Client: The target is the ribonuclease VapC from Betaproteobacteria: MGLVVIDTNVVLDLFVFDDPAVAPLRAALVESRVAWIATEAMREELRRVLDYPHLARRLGATGADVVLADFDRHTRRVEPADKAPFTCRDPDDQRFIDLAVAHGAALLSKDAQVLALARRLVRVGVRVTRSWAPPTEEVGT

The starting design is an antibody Fv, numbered sequentially along each chain: VH: EVQLVESGGGLVQPGGSLRLSCAASGFTFSRYFMNWVRQAPGKGLEWVSWINPAGTATYYADSVKGRFTISRDNAKNSLSLQMNSLRDEDTAVYYCARHSLEEDNLALDVWGQGTTVTVSS VL: DIQMTQSPSSVSASVGDRVTITCRASQGIDNWLAWYQQKPGKAPKFLIYAASSLDSGVPSRFSGSGSGTDFTLTISSLQPEDFATYYCLQYISFKFTFGGGTKVEIK

The two are predicted to dock like this:
Amino acid sequence: MGLVVIDTNVVLDLFVFDDPAVAPLRAALVESRVAWIATEAMREELRRVLDYPHLARRLGATGADVVLADFDRHTRRVEPADKAPFTCRDPDDQRFIDLAVAHGAALLSKDAQVLALARRLVRVGVRVTRSWAPPTEEVGT
Amino acid sequence: EVQLVESGGGLVQPGGSLRLSCAASGFTFSRYFMNWVRQAPGKGLEWVSWINPAGTATYYADSVKGRFTISRDNAKNSLSLQMNSLRDEDTAVYYCARHSLEEDNLALDVWGQGTTVTVSS
Amino acid sequence: DIQMTQSPSSVSASVGDRVTITCRASQGIDNWLAWYQQKPGKAPKFLIYAASSLDSGVPSRFSGSGSGTDFTLTISSLQPEDFATYYCLQYISFKFTFGGGTKVEIK
Repeated sequence: MGLVVIDTNVVLDLFVFDDPAVAPLRAALVESRVAWIATEAMREELRRVLDYPHLARRLGATGADVVLADFDRHTRRVEPADKAPFTCRDPDDQRFIDLAVAHGAALLSKDAQVLALARRLVRVGVRVTRSWAPPTEEVGT
Repeated sequence: EVQLVESGGGLVQPGGSLRLSCAASGFTFSRYFMNWVRQAPGKGLEWVSWINPAGTATYYADSVKGRFTISRDNAKNSLSLQMNSLRDEDTAVYYCARHSLEEDNLALDVWGQGTTVTVSS
Repeated sequence: DIQMTQSPSSVSASVGDRVTITCRASQGIDNWLAWYQQKPGKAPKFLIYAASSLDSGVPSRFSGSGSGTDFTLTISSLQPEDFATYYCLQYISFKFTFGGGTKVEIK
């Protein structure tokens, strides 16, 4: 069973926007074909993002709690990783890279600065993609 | 002082097994990717296997895949190589080595002195 | 797998000579190449990463160049302590491969 680290913007696609592109990921998580790892800092980042006015309006009074419950149900909580030897120009994304490198996890992100590191990260066994695909196939979005 | 010390080498018959160990000291072991590299007598270096910091991803040379298992115990600062179904061509000095953590430097920057494995009938 | 071919397999040279060792990859590896020095009975010593970046403490007479498939290690003025075997390593793929080695002998 493979490990995955999921950037906050893809978490929103998964639990807030229900983007069709994340359907394979949702199925893999529900069927336990991939394990999603996350730190408490990543959960706190999600919580803060869900308080942004446009998301709060979309979600209503209890919607953020439902999203956080979904996050908690699907994640394996792990300790933060030390900084990886690959620095992202967007410092808010560094923690996702660090965790993925330490665990050899796939990294799902739509952030251009994270995607710019893809060639370097593959050298330590970390594939970076916008969407999840089975380990023997890559499905681009 | 950064140190890697291998142990567990010895003489073994074809088809036998050995477990190699590498004791790490002088650095935060759990931050580093770790490797085994071997050198047959009179021959060049051959990469064998590496393992990520958490111990959750492992990679092997085709010549050892299915027979060797790399593992680590971060609480004990220990790297291991379980070698099964040993063959004459596995005879070598086995080194453990770590990756550098410097930005974009993925080279093997610290090596142990090696432990000798001899496979003969 | 990516094969690494070193040449020459050995070279004899005098102190003060310029020595050039080459390494060729079977496919493009950008600049993800390292060089190591190994003396008899000793573990390899790290010299160069990213084709041309010297590790701390490596004498400036060592230099590396190249990208893609063709790489060169140069010792600008050979010293007695440079007697050793030199190896290249590609690390662009998750399956690392070494070159076959070049033995440098001092006349």

How does it sit?

Consultant: Heavy-chain CDR-H3 meets the target loop from Lys83 to Thr87, and CDR-H2 lies against target Ala102 and His103. Heavy-chain Phe33, Trp50 and Leu106 gather around target Val124, while the light chain faces target Arg119 and Arg123. All structures and binding shifts here are computed, with no measurement to confirm them. Each trial is compared with the parent sequence, the best design up to that point.

Client: Is heavy-chain T56V affinity-enhancing, affinity-reducing or neutral?

Consultant: Affinity-reducing, by prediction. Heavy-chain Thr56 rests against target Leu3 and hydrogen-bonds to the backbone of target His103. Valine has a similar shape but no hydroxyl, so losing that bond is the likely cost, though the variant cannot be placed reliably.

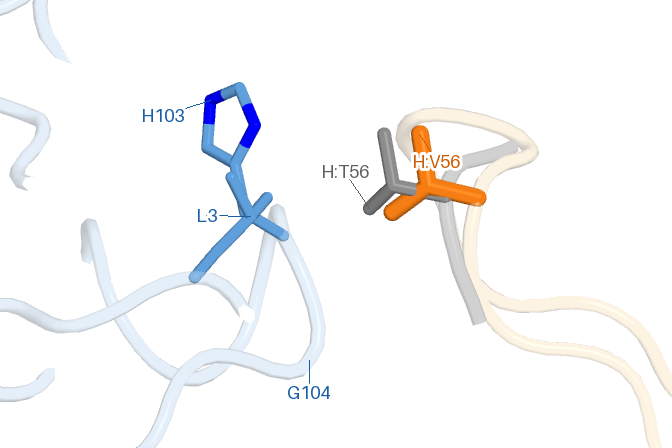
Heavy-chain T56V, with the old side chain gray, the new one orange, and target Leu3, His103 and Gly104 blue. Dashes in these pictures mark polar contacts in a single prediction; some don't hold up in repeat predictions, and the text doesn't count them.

Client: Would heavy-chain R31T bind more weakly than the parent sequence, or more strongly?

Consultant: Much more weakly, the predictions say. Heavy-chain Arg31 lies against target Asp82 and forms a salt bridge with it. The variant has no dependable pose, but short, neutral threonine presumably lacks the reach and charge for this spot.

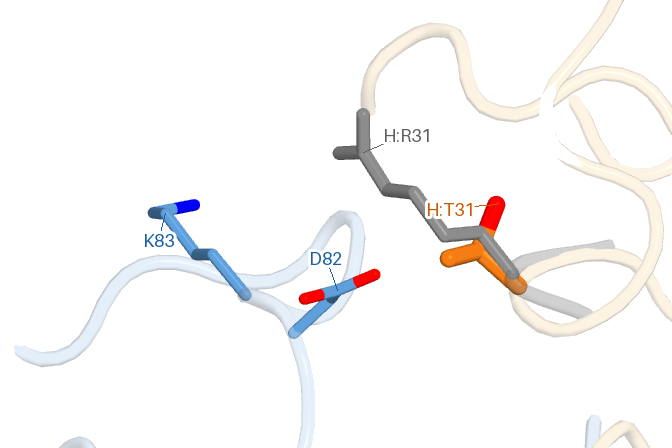
Heavy-chain R31T beside target Asp82 and Lys83.

Client: Does binding rise after heavy-chain E103V?

Consultant: No, it is predicted to fall sharply. Heavy-chain Glu103 forms a salt bridge with target Lys83, contacts target Phe86 and Thr87, and hydrogen-bonds to that threonine's side chain and backbone. Valine's side chain can make none of those polar links, which probably explains the fall, although the variant's placement is uncertain.

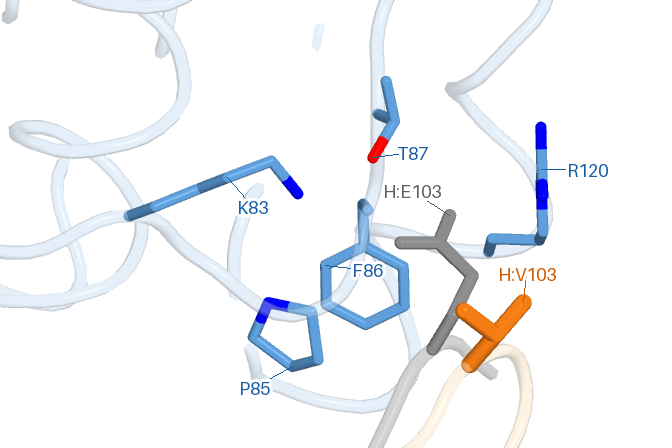
Heavy-chain E103V laid onto the parent's pose, near target Lys83, Phe86 and Thr87.

Client: Is the heavy-chain T58A variant a stronger or weaker binder?

Consultant: Stronger, as modelled, so it becomes the parent sequence. Heavy-chain Thr58 has no consistent target contact, and alanine only grazes Gly140 and Thr141 in the target's tail. Neighbouring heavy-chain Tyr59 gains contact with target Val139. The smaller residue may leave room for the tail, but these contacts are thin evidence.

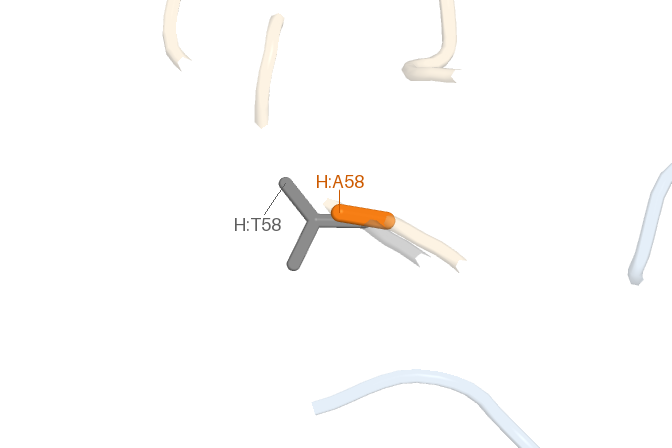
Heavy-chain T58A, with no target residue near enough to draw.

Client: Up, down or flat: binding after light-chain W32Y?

Consultant: Up, by a large predicted margin, and the change is kept. In the parent sequence, light-chain Trp32 lies against target Arg120 and Arg123. Tyrosine keeps a ring against Arg123 and adds a hydrogen bond to it, a plausible source of the gain.

Other contacts shift too. Heavy-chain Arg31 trades its salt bridge with target Asp82 for a hydrogen bond to the target's Lys83 backbone. Heavy-chain Glu103 switches from target Lys83 to Arg120, and light-chain Asp30 loses its salt bridge with target Arg119.

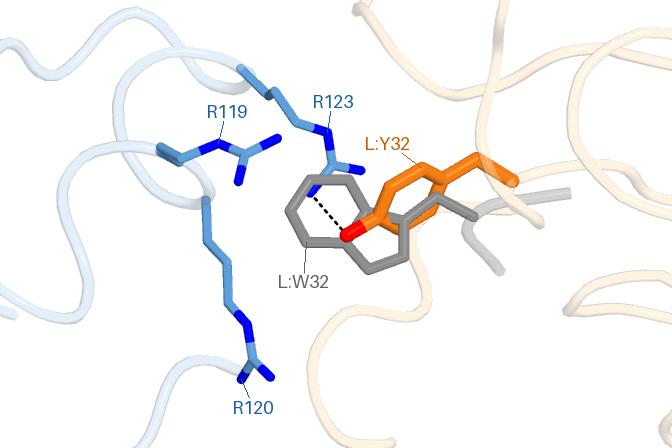
Light-chain W32Y among target Arg119, Arg120 and Arg123.

Client: How would you categorise light-chain D30Y?

Consultant: About affinity-neutral in the predictions, so the parent sequence stays. Light-chain Asp30 now only brushes target Arg119, whereas tyrosine settles against it. The fuller contact brings no evident benefit, suggesting that this position contributes little.

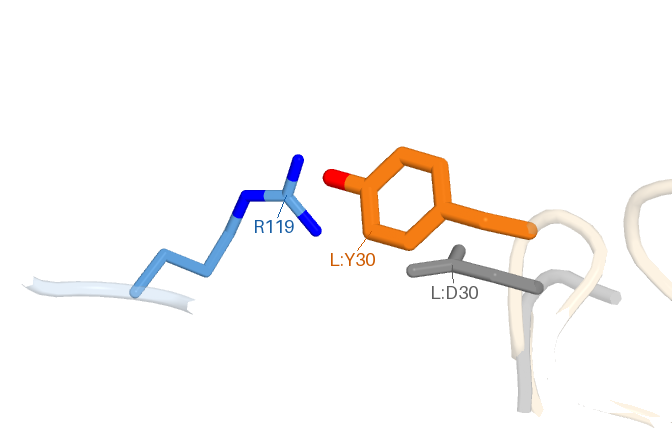
Light-chain D30Y next to target Arg119.

Client: Would heavy-chain E103D bind more weakly or more strongly?

Consultant: Far more weakly, as computed. Aspartate keeps the charge, the contact with target Phe86 and the hydrogen bonds to target Thr87, and adds one to the Phe86 backbone. Its salt bridge goes to target Lys83 instead of Arg120, and heavy-chain Arg31 loses its hydrogen bond to Lys83. These contacts do not explain so large a drop; perhaps the shorter side chain strains the loop.

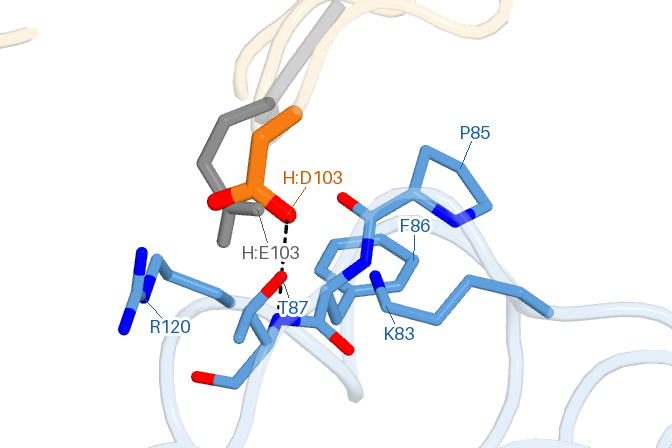
Heavy-chain E103D with target Lys83, Phe86, Thr87 and Arg120.

Client: Tell me whether binding rises after heavy-chain D104W.

Consultant: No, predicted binding falls steeply. Heavy-chain Asp104 forms salt bridges with target Arg120 and Arg123, plus a backbone hydrogen bond with target Pro85. Tryptophan keeps the backbone bond and presses against target Phe86, Leu117 and Arg120, but forfeits the bridges. Heavy-chain Arg31 and Glu103 return to their starting partners. Added bulk apparently cannot replace a negative charge beside these arginines.

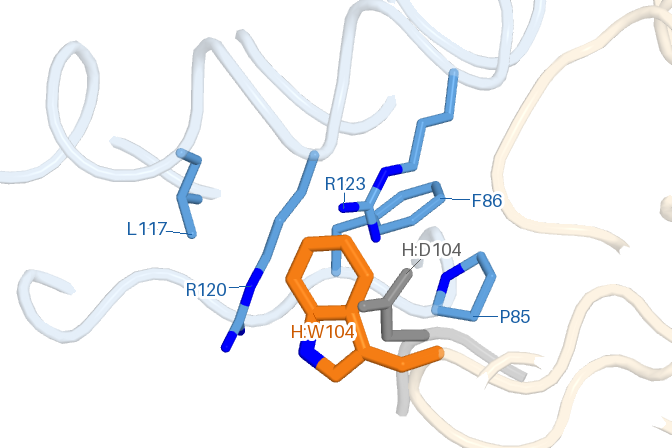
Heavy-chain D104W amid target Pro85, Phe86, Leu117, Arg120 and Arg123.

Client: Is heavy-chain D104G a stronger or weaker binder than the parent sequence?

Consultant: Weaker, by prediction. Glycine retains only the backbone bond with target Pro85, while heavy-chain Arg31 and Glu103 regain salt bridges with target Asp82 and Lys83, respectively. Both a tiny and a bulky replacement lose ground, which points to the missing charge. Glycine may suffer less because it crowds nothing.

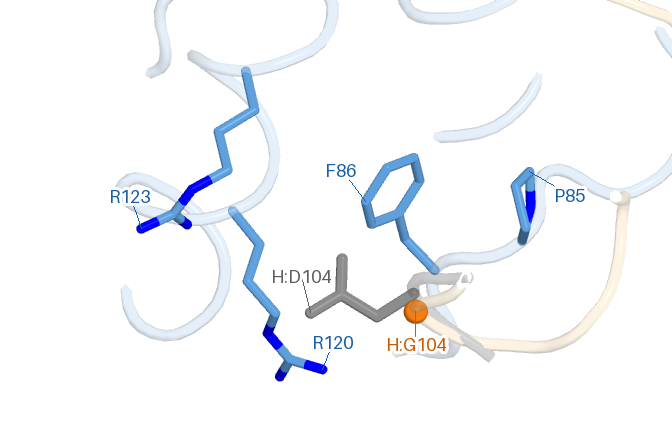
Heavy-chain D104G near target Pro85, Arg120 and Arg123.

Client: Is binding up, down or flat after light-chain Y91P?

Consultant: Far down, as modelled. Light-chain Tyr91 hydrogen-bonds to target Arg123 through its own backbone. Proline restricts backbone geometry and removes the aromatic ring, so it may reshape CDR-L3, but there is no trustworthy pose to show this.

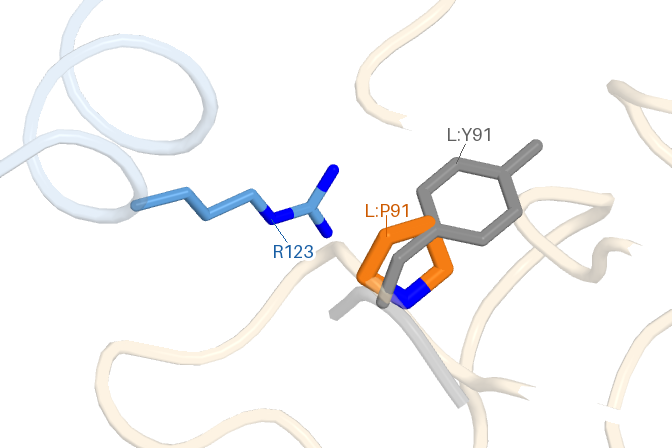
Light-chain Y91P beside target Arg123.

Client: Does heavy-chain P53F enhance affinity, reduce it or leave it alone?

Consultant: It greatly reduces predicted affinity. Heavy-chain Pro53 sits against target Ala102, between residues that hydrogen-bond to the target's backbone. Phenylalanine could be too bulky there, or could loosen a turn that proline holds. The variant's position is too uncertain to tell.

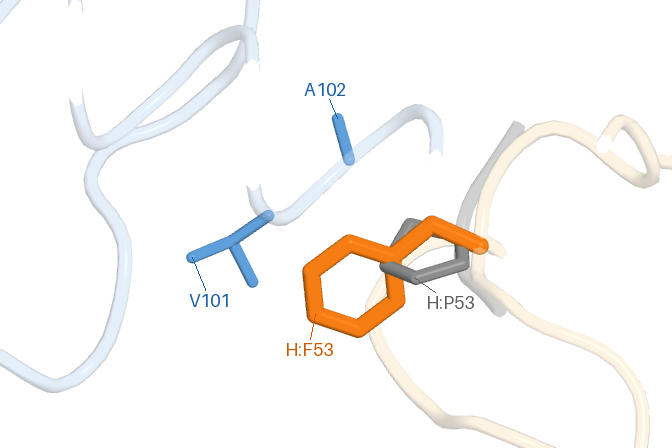
Heavy-chain P53F by target Val101 and Ala102.

Client: Would light-chain F94L weaken binding or strengthen it?

Consultant: It is expected to strengthen it, and the change joins the parent sequence. Light-chain Phe94 merely skims target Arg123, whereas leucine nestles against target Val124. Heavy-chain Leu106 also gains contact with target Arg123. At target Lys83, heavy-chain Glu103 regains its salt bridge and heavy-chain Arg31 loses its hydrogen bond. Branched leucine seems to fit the hydrophobic patch better than a flat ring.

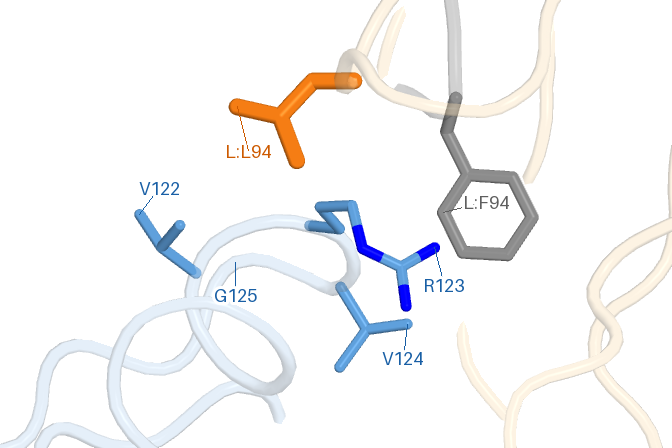
Light-chain F94L alongside target Arg123 and Val124.

Client: Does heavy-chain E103W raise binding?

Consultant: No, computed binding drops a long way. Tryptophan leans on target Phe86 and Arg120 but gives up glutamate's salt bridge with target Lys83 and hydrogen bonds to target Thr87. Heavy-chain Leu106 also parts from target Arg123. Like the valine trial, this suggests that hydrophobic contact cannot replace the polar network.

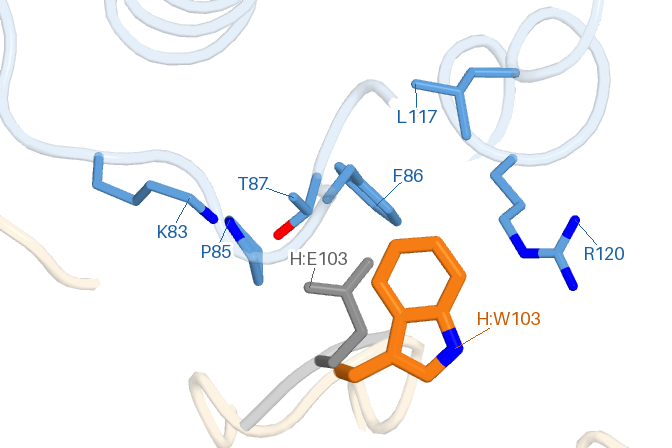
Heavy-chain E103W with target Lys83, Phe86, Thr87 and Arg120.

Client: Is the light-chain Y32W variant stronger or weaker?

Consultant: Weaker in the predictions, so tyrosine stays. Tryptophan still touches target Arg123 but lacks tyrosine's hydrogen bond. That arginine also loses its salt bridge with heavy-chain Asp104 and its contact with heavy-chain Leu106. Tyrosine may hold it in place for both chains.

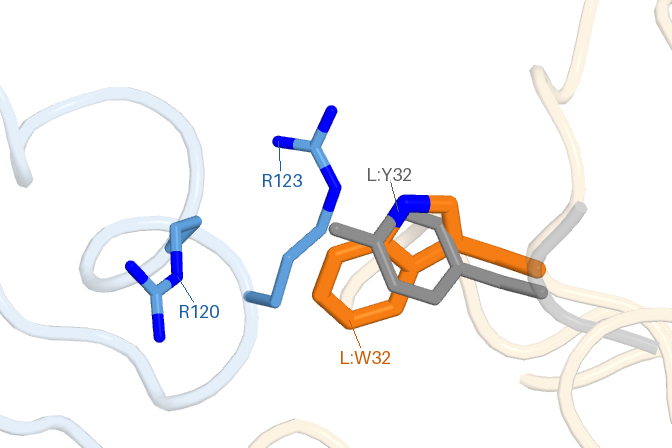
Light-chain Y32W near target Arg120 and Arg123.

Client: Up, down or flat for heavy-chain E103D, now that the parent sequence carries light-chain Leu94?

Consultant: Down, by prediction, though less severely than before. Aspartate preserves the salt bridge with target Lys83 and the hydrogen bonds to target Thr87, and adds one to the target's Phe86 backbone. It no longer packs against Thr87, as in the earlier trial. The contacts explain little, but both trials suggest that glutamate's length matters.

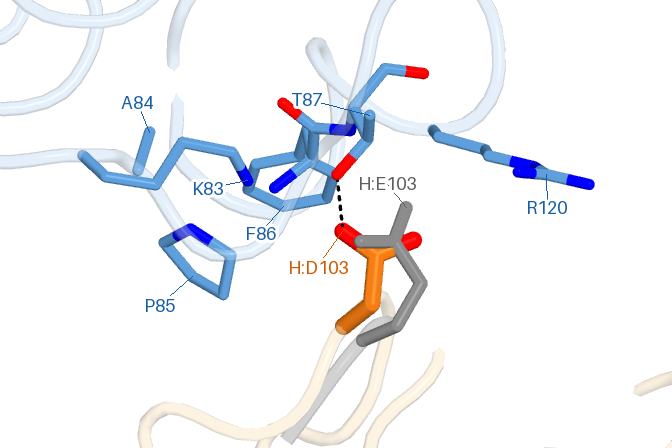
Heavy-chain E103D beside target Lys83, Phe86 and Thr87.

Client: Which design comes out best overall?

Consultant: The one carrying heavy-chain T58A with light-chain W32Y and F94L. It is predicted to bind far better than the start, and its interface is modelled with confidence.

Its sequence is: VH: EVQLVESGGGLVQPGGSLRLSCAASGFTFSRYFMNWVRQAPGKGLEWVSWINPAGTAAYYADSVKGRFTISRDNAKNSLSLQMNSLRDEDTAVYYCARHSLEEDNLALDVWGQGTTVTVSS VL: DIQMTQSPSSVSASVGDRVTITCRASQGIDNYLAWYQQKPGKAPKFLIYAASSLDSGVPSRFSGSGSGTDFTLTISSLQPEDFATYYCLQYISLKFTFGGGTKVEIK

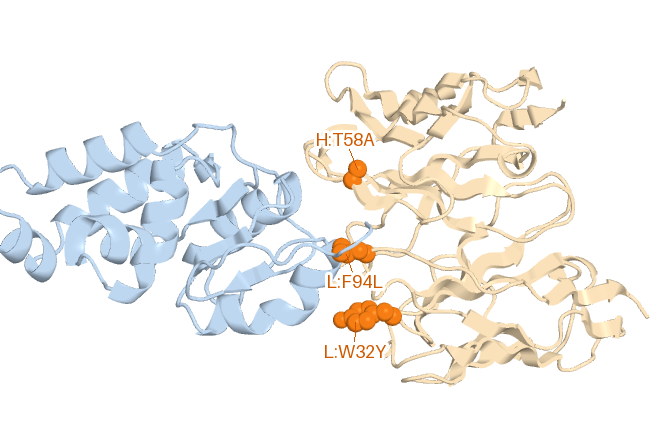
The whole final complex, with the target pale blue, the binder pale orange and side chains that differ from the start as orange spheres.

Client: What does this target want from a binder?

Consultant: The predictions favor acidic CDR-H3 residues against its basic surface: heavy-chain Glu103 for target Lys83 and Thr87, and heavy-chain Asp104 for target Arg120 and Arg123. That last arginine is also served by the ring and hydroxyl of light-chain Tyr32 and the backbone of light-chain Tyr91. Target Val124 takes hydrophobic partners, with light-chain Leu94 joining heavy-chain Phe33, Trp50 and Leu106.

Elsewhere on the heavy chain, they favor long, positive Arg31, compact Pro53, hydroxyl-bearing Thr56 and small Ala58, while light-chain position 30 accepts aspartate or tyrosine. They argue against removing either of those CDR-H3 charges, shortening the glutamate, putting a bulky ring at heavy-chain position 53, or placing proline at light-chain position 91.